# Editing a nanobody against a Psychromonas peroxiredoxin family protein

How do you grip a surface where oily side chains lie among charged ones? A binder must cover the former without stranding the latter away from water. That was the problem posed by a largely helical site on a peroxiredoxin family protein from Psychromonas. Every structure and binding outcome here was computed, not measured.

Target sequence: MMIKYINADHLQDLMEAKKTCILNIVAAWCTDCTEQAKNVHSFAHSFTEKGISVFQINVQDEKNLFISPLHQQLTCLFGGHGFPRTILIKQGKIVDADNIEVISKKQLAQLADKFKKQLNLD

Starting nanobody: EVQLVESGGGLVQAGGSLRLSCVASGIDIKRYAFAWYRQPPGNERDWVATIFASATQYADSVKGRFTVSRDNAKNTLYLQMNSLEPEDTATYYCWDVVREIWGQGTLVTVSS

The predicted pose of the binder on its target:
Amino acid sequence: MMIKYINADHLQDLMEAKKTCILNIVAAWCTDCTEQAKNVHSFAHSFTEKGISVFQINVQDEKNLFISPLHQQLTCLFGGHGFPRTILIKQGKIVDADNIEVISKKQLAQLADKFKKQLNLD
Amino acid sequence: EVQLVESGGGLVQAGGSLRLSCVASGIDIKRYAFAWYRQPPGNERDWVATIFASATQYADSVKGRFTVSRDNAKNTLYLQMNSLEPEDTATYYCWDVVREIWGQGTLVTVSS
């Protein structure tokens, strides 16, 4: 099962509803994003049992060309350049956006442990 | 018809505060990403702040001094400016990111 892509309106609705979720910001041209996609399903599985969804937003179809000014602003809001970028949103707030190029199954498993600690320590 | 109208600019002494308003009509301020930009005299427009849902981002030069917010009931975007410096002198614009619409601007002059 592939990770669900969402648009900016859906992201806004999630954040305004104070939802907790994981957001992966990707670019369609990005080979690291394609490689991560092979491993991200198992990463998402352990969060599904906790009711935490993993979503993706594509911000560029072509290298260095944002789909729209909104996609550019979202990229900046969530930490800037660097794809894929994996973000923890807790109760509608960005709490960890410094996870760039976390690609391999091992790296994603370590990130999952990190996020679970951040969610359990509150 | 979509319009953004800024107000609240004026002359203020260094160290003072101002709150700028951007009233939107024909568009729901809640549903869109909005930004503040400023244009110092004789210069290009510089990004100041962006708001999307609960997320905000600020230019380094204003971080900690400026706060962007919105009041959905009044359909109004705000920029609270504290600890103003002469370098903050500029015409301030609000910008609808999605529709790419600018307001007319409001002048802020900070005297030393």

Numbering runs sequentially along each chain, without an antibody scheme. Each variant was built from the running best and compared with it. Edited residues are always the binder's.

## Gly53, Gly55 and Arg98

We began with glycine in place of both Ala53 and Ala55 in CDR2, and arginine in place of Val98 in CDR3. Ala53 had rested against the target's Gln12 and Met15, Ala55 had grazed its Met15, Leu77 and Ile94, and Val98 had met its Leu70.

The result was a large predicted loss, with no reliable pose. The glycines may have loosened CDR2, but no edit was isolated.

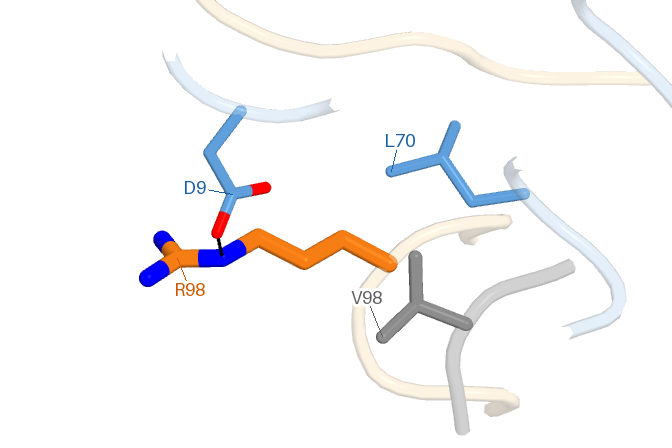
Arginine in place of Val98 near target Asp9 and Leu70, with the old side chain gray, the new one orange and target residues blue. In every panel, a dashed line is a polar contact in that particular model; the discussion ignores those that don't recur across predictions.

## Lys54 and Val56

Next came lysine in place of Ser54 and valine in place of Thr56, both in CDR2. Ser54 had hydrogen-bonded to the target's Gly92 backbone, while Thr56 had only brushed its Leu77.

Predicted affinity decreased sharply, leaving the pose uncertain. One possible cause was repulsion between the new lysine and the target's nearby Lys18 and Lys93.

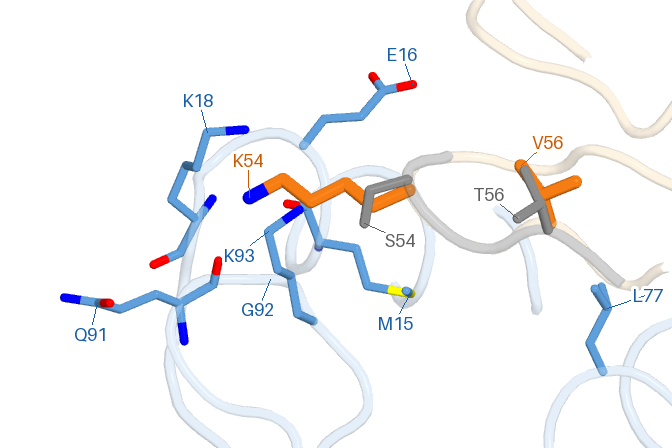
Lysine in place of Ser54 and valine in place of Thr56, overlaid on the earlier pose near target Lys18, Leu77, Gly92 and Lys93.

## Tyr31

This variant put tyrosine in place of Arg31, a CDR1 residue that had formed salt bridges with the target's Asp9 and Asp13.

The edit was predicted to destabilize the complex severely, and no dependable pose emerged. A bulky, uncharged ring probably suited this acidic patch poorly.

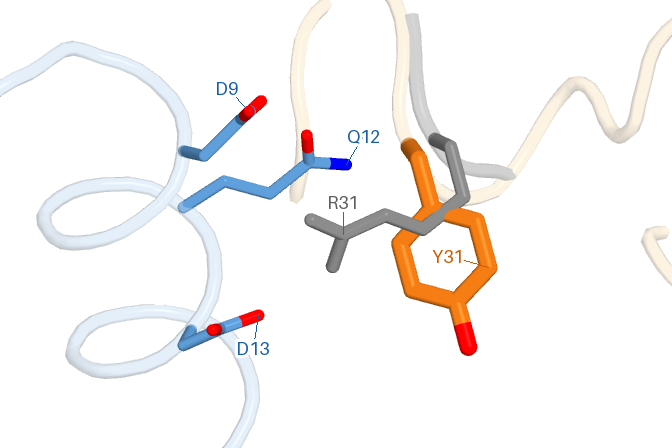
Tyrosine in place of Arg31, overlaid on the earlier pose near target Asp9, Gln12 and Asp13.

## Gly31, Tyr52 and Pro53

Here we had glycine in place of Arg31, tyrosine in place of Phe52 and proline in place of Ala53. Arg31 had paired with the target's aspartates, Phe52 had lain against its Leu11, Gln12, Met15, Leu74 and Leu77, and Ala53 against its Gln12 and Met15.

The modelled interface deteriorated greatly, and the binder could not be placed reliably. A hydroxyl among leucines or a proline-constrained loop could have been responsible, as could the missing arginine.

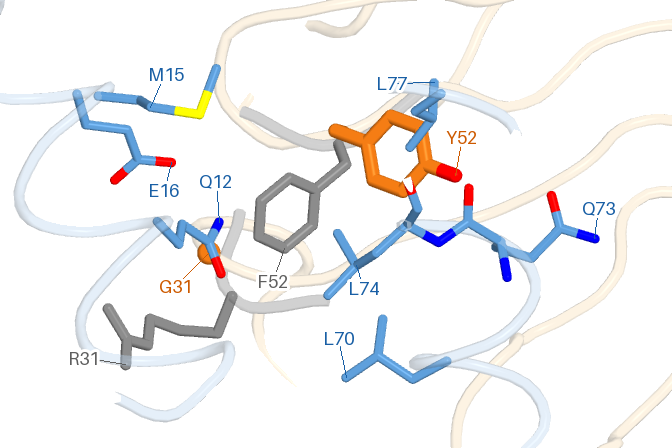
Tyrosine in place of Phe52 and glycine in place of Arg31, overlaid on the earlier pose near target Gln12, Met15, Leu74 and Leu77.

## Asp54, Lys57 and Asn98

The edits were aspartate in place of Ser54, lysine in place of Gln57 and asparagine in place of Val98. The old residues had touched the target's Gly92 backbone, Leu77 and Leu70, respectively.

Together they brought a predicted gain, and this variant became the running best. Asp54 formed a salt bridge with target Lys18, Lys57 lay along target Cys76 and Leu77, and Asn98 only skimmed target Leu70. The binder's framework Tyr37 also gained a hydrogen bond to target Gln73. Charge pairing plausibly helped, though credit belonged to the set.

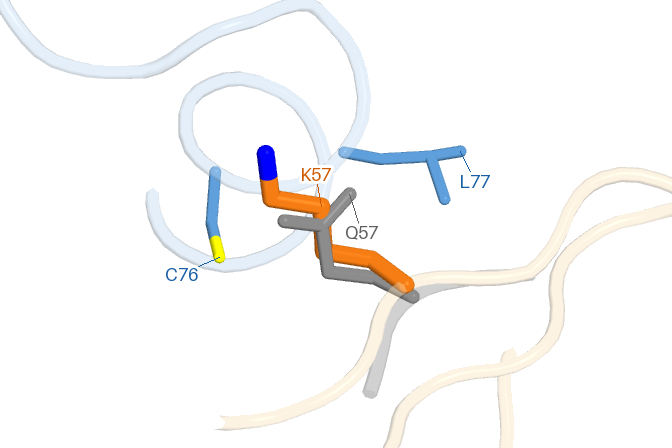
Lysine in place of Gln57, beside target Cys76 and Leu77.

## Leu52

Then came leucine in place of Phe52, whose ring had contacted the target's Ala8, Leu11, Gln12, Met15, Leu74 and Leu77.

Predicted affinity increased greatly, and Leu52 was carried forward. It kept only target Gln12, Met15 and Leu77 as neighbours. Binder Ala33 gained a backbone hydrogen bond to target Gln12 and binder Ala55 settled against target Ile94, although binder Lys30 lost its bond to target Gln12 and Arg31 its bridge to target Asp9. The smaller side chain perhaps let the loops seat better.

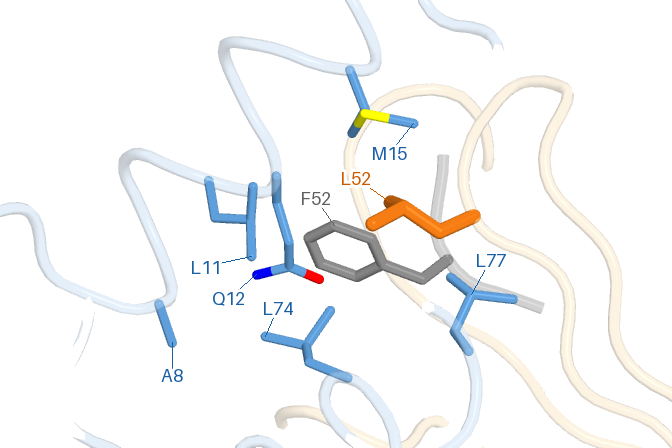
Leucine in place of Phe52, among target Ala8, Leu11, Gln12, Met15, Leu74 and Leu77.

## Lys31, Ile57 and Pro100

This variant combined lysine in place of Arg31, isoleucine in place of Lys57 and proline in place of Glu100. Arg31 had engaged the target's Asp13 and Glu16, Lys57 its Cys76 and Leu77, and Glu100, in CDR3, its Pro69.

A large predicted loss followed, without a trustworthy pose. Proline may have distorted CDR3, but the cause remained unresolved.

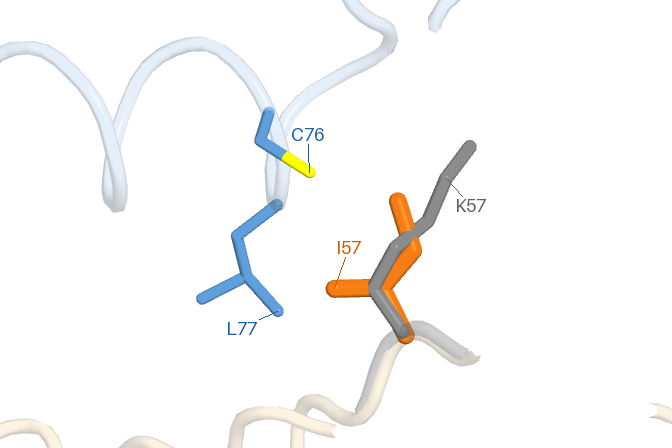
Isoleucine in place of Lys57, overlaid on the earlier pose near target Cys76 and Leu77.

## Gly31

Now glycine stood in place of Arg31, which had bridged to the target's Asp13 and leaned on its Glu16.

Predicted affinity was essentially unchanged, and the running best kept arginine. Gly31 made a backbone hydrogen bond to target Glu16, which also paired with the binder's framework Arg70. These contacts may have compensated, making the original bridge dispensable in this background.

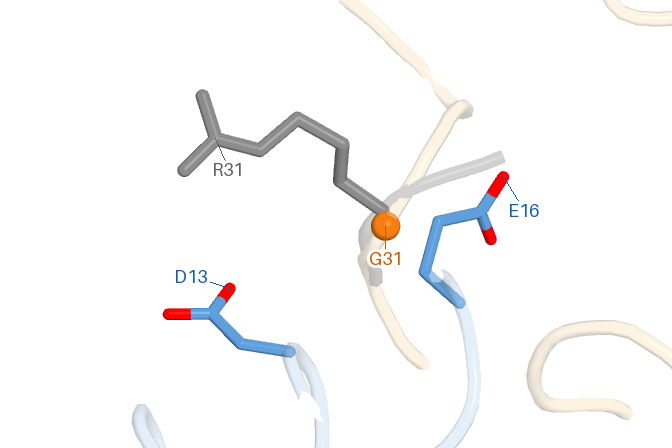
Glycine in place of Arg31, near target Asp13 and Glu16.

## Thr54 and Asp98

Next were threonine in place of Asp54 and aspartate in place of Asn98. Asp54 had paired with the target's Lys18, and Asn98, in the running best, had hydrogen-bonded to its Gln12 and touched its Leu70.

The pair was predicted to destabilize the complex strongly, and the pose became uncertain. Removing the partner of target Lys18 or bringing negative charge near target Asp9 might explain this.

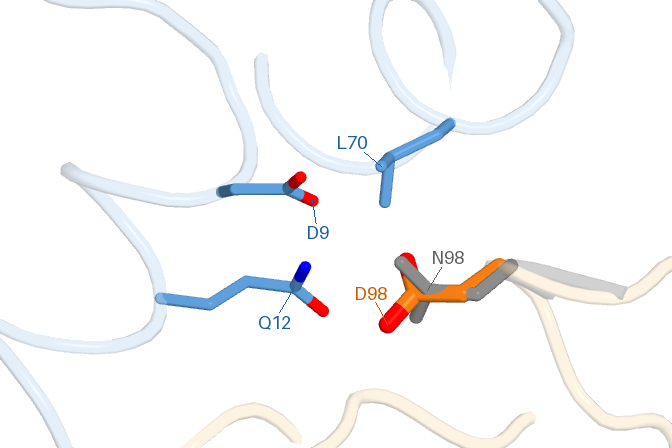
Aspartate in place of Asn98, overlaid on the earlier pose near target Asp9, Gln12 and Leu70.

## Ile53, Asn54 and Met55

CDR2 received isoleucine in place of Ala53, asparagine in place of Asp54 and methionine in place of Ala55. The old residues had met the target's Met15, its Lys18, and its Leu77 and Ile94, respectively.

The modelled interface deteriorated substantially. Ile53 added contact with target Glu16 and Met55 with target Met15, but Asn54 found no lasting partner. Binder Leu52 lost target Met15, and binder Ala33 its bond to target Gln12. Crowding and the missing salt bridge probably outweighed the extra packing.

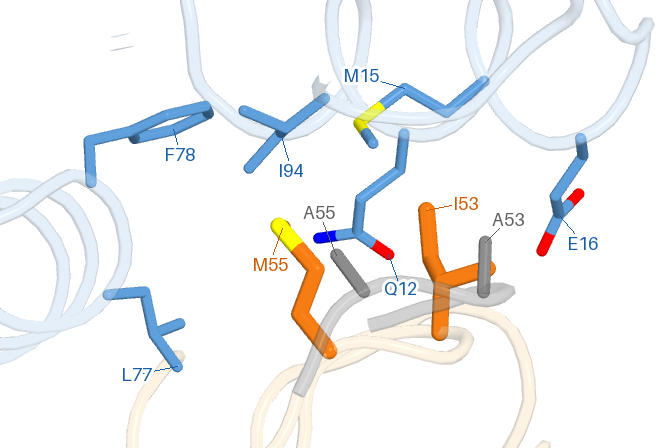
Methionine in place of Ala55 and isoleucine in place of Ala53, near target Met15, Glu16, Leu77 and Ile94.

## Leu33 and Asn55

This variant carried leucine in place of Ala33, in CDR1, and asparagine in place of Ala55. Ala33 had bonded through its backbone to the target's Gln12, and Ala55 had rested on its Leu77 and Ile94.

These edits were predicted to stabilize the complex, and both joined the running best. The old contacts persisted, while Leu33 reached target Leu70, Gln73 and Leu74, and Asn55 hydrogen-bonded to the target's backbone at Gly92 and Ile94. Binder Lys57 also bonded to the target's Cys76 backbone. Covering leucines and satisfying exposed backbone could each have contributed.

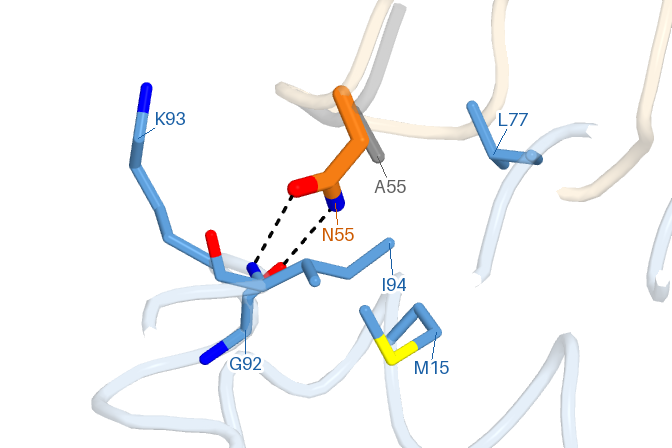
Asparagine in place of Ala55, near target Met15, Leu77, Gly92, Lys93 and Ile94.

## Glu31 and Val32

CDR1 next took glutamate in place of Arg31 and valine in place of Tyr32. Arg31 had engaged the target's Asp13 and Glu16, while Tyr32 had just grazed its Gln12.

Predicted affinity decreased. Glu31 sat against the like-charged target Glu16, and Val32 made no consistent contact. Since glycine had been tolerated at 31, repulsion or the loss of Tyr32 seemed likelier causes than the missing bridge.

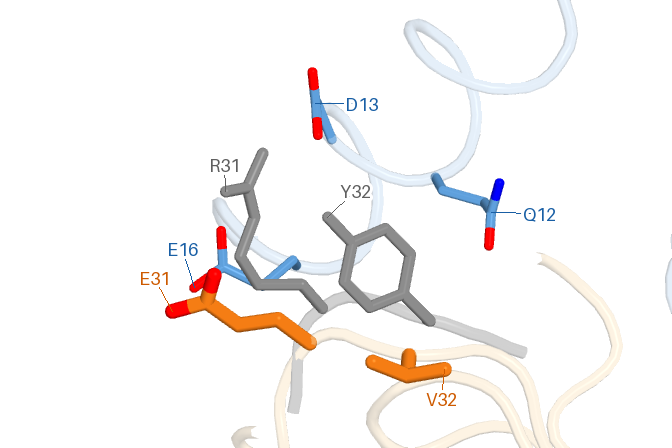
Glutamate in place of Arg31 and valine in place of Tyr32, near target Gln12, Asp13 and Glu16.

## Asp32 and Leu54

Here the edits were aspartate in place of Tyr32 and leucine in place of Asp54. Tyr32 had brushed the target's Gln12, and Asp54 had paired with its Lys18.

The predicted loss was large. Asp32 had no stable partner, and Leu54 only glanced off target Leu70, across the site. Binder Leu33 lost its bond to target Gln12, and binder Glu100 left target Pro69. The binder had apparently shifted, perhaps for want of the salt bridge.

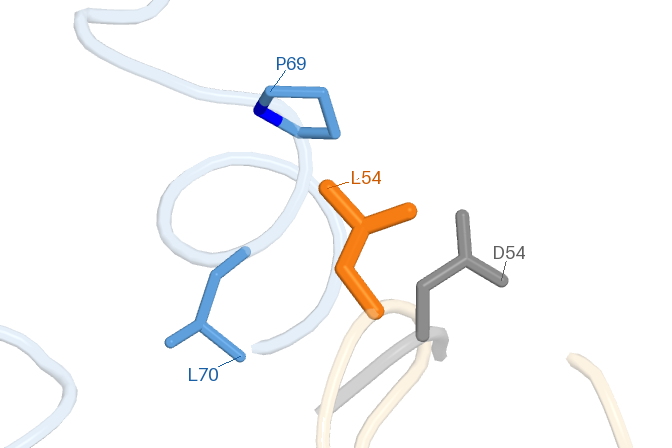
Leucine in place of Asp54 near target Pro69 and Leu70, with the old binder overlaid on the new pose.

## Ile52 and Lys55

Then came isoleucine in place of Leu52 and lysine in place of Asn55. Leu52 had nestled against the target's Gln12, Met15 and Leu77, while Asn55 had touched its Leu77 and Ile94 and bonded to its backbone.

Predicted affinity fell steeply, and no convincing pose remained. Isoleucine branches nearer the backbone and may have fitted poorly, while lysine could not reproduce the amide's bonding.

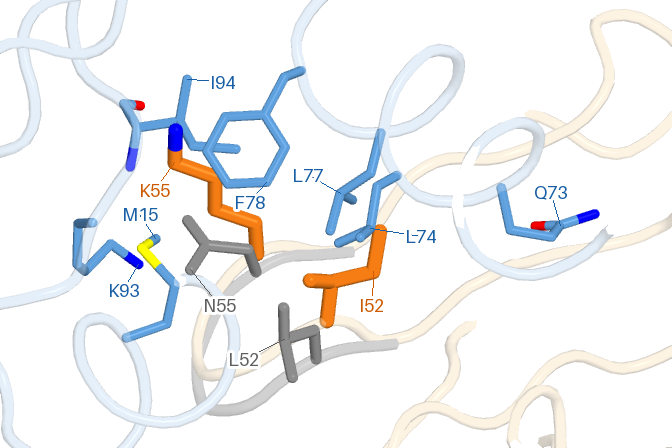
Lysine in place of Asn55 and isoleucine in place of Leu52, overlaid on the earlier pose near target Met15, Leu77, Lys93 and Ile94.

## His55, Arg98 and Ile100

This variant had histidine in place of Asn55, arginine in place of Asn98 and isoleucine in place of Glu100. Asn55 had bonded to the target's Gly92 and Ile94 backbone, Asn98 to its Gln12, and Glu100 had touched its Pro69.

The modelled interface deteriorated markedly. His55 kept the bond to target Gly92 but not to Ile94, Arg98 traded target Gln12 for a salt bridge with target Asp9, and Ile100 made no steady contact. The new bridge apparently could not repay what was lost.

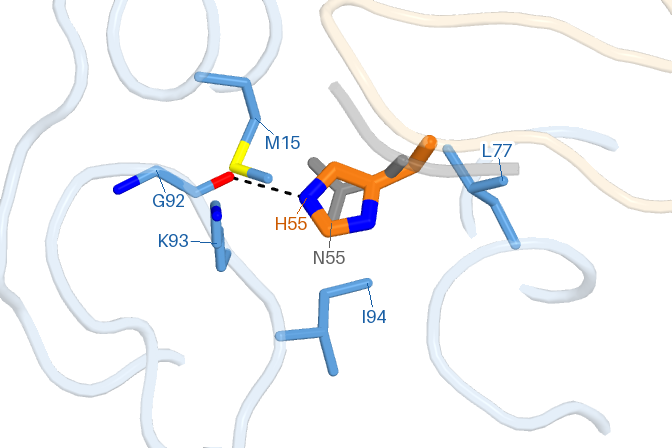
Histidine in place of Asn55, near target Met15, Leu77, Gly92, Lys93 and Ile94.

## Ile55 and Ile57

Next, isoleucine stood in place of both Asn55 and Lys57. Asn55 had bonded to the target's backbone at Gly92 and Ile94, Lys57 at Cys76, and both had touched its Leu77.

The outcome was a predicted loss. Ile55 contacted target Met15, Leu77, Phe78 and Ile94, Ile57 kept only target Leu77, and binder Trp47 lost target Cys76. Hydrophobic contact seemed a poor exchange for those hydrogen bonds.

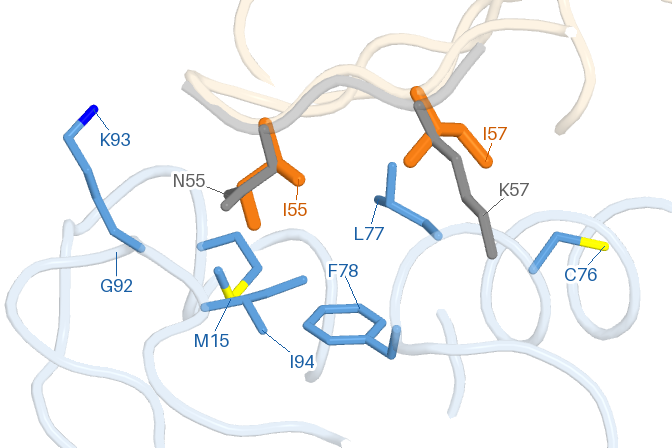
Isoleucine in place of Asn55 and Lys57, near target Met15, Cys76, Leu77, Phe78, Gly92 and Ile94.

## Lys31, Phe33 and Arg52

The edits were lysine in place of Arg31, phenylalanine in place of Leu33 and arginine in place of Leu52. Arg31 had engaged the target's Asp13 and Glu16, Leu33 its Gln12, Leu70, Gln73 and Leu74, and Leu52 its Gln12, Met15 and Leu77.

The combination was predicted to destabilize the complex greatly. In a different pose, Lys31 lacked a regular partner, Phe33 met target Asp13 and Ala17, and Arg52 paired with target Glu16. The hydrophobic centre probably could not accommodate the added bulk or charge.

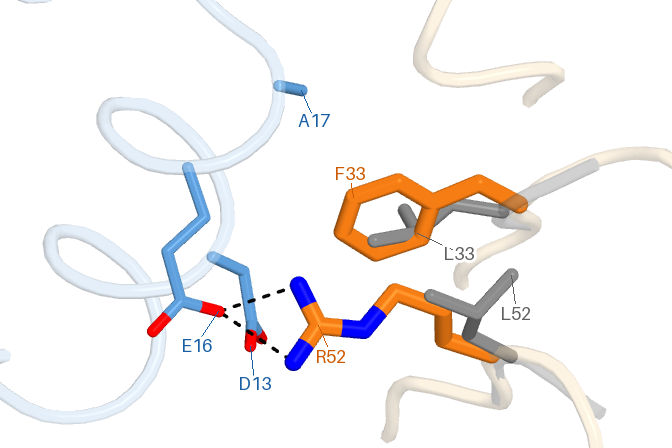
Phenylalanine in place of Leu33 and arginine in place of Leu52 near target Asp13, Glu16 and Ala17, with the old binder overlaid on the new pose.

## What this target wants from a binder

The overall best was the variant that introduced Leu33 and Asn55, retaining Leu52, Asp54, Lys57 and Asn98. It showed a large predicted gain over the start, with a confidently modelled interface.

Final nanobody: EVQLVESGGGLVQAGGSLRLSCVASGIDIKRYLFAWYRQPPGNERDWVATILADNTKYADSVKGRFTVSRDNAKNTLYLQMNSLEPEDTATYYCWDVNREIWGQGTLVTVSS

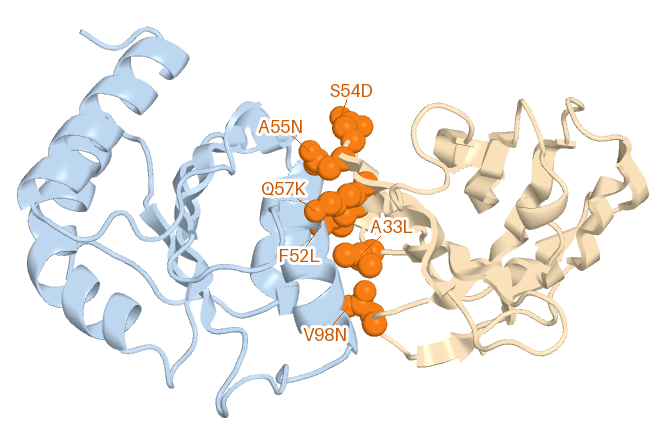
The final complex, with the target pale blue, the binder pale orange and side chains that differ from the start as orange spheres.

At the centre, the predictions favored moderately sized hydrophobic side chains: binder Leu52 against target Met15 and Leu77, and binder Leu33 against target Leu70 and Leu74. Only Leu52 had its predicted benefit isolated. Binder Tyr37, Trp47, Thr50, Trp95 and Val97, never edited, supported the interface along target Pro69 to Cys76.

Around that centre, they favored matched polar groups: binder Asp54 for target Lys18, Asn55 and Lys57 for the target's backbone, and Asn98 for target Gln12. Binder position 31 accepted arginine or, in the background tested, glycine.

The predictions argued against bulk or charge at binder 33 and 52, acid at 31, losing the acid at 54, and trading the hydrogen bonds at 55 and 57 for hydrophobic contact, though these warnings came mostly from combined edits. Throughout, they favored a good fit over simply touching more of the target.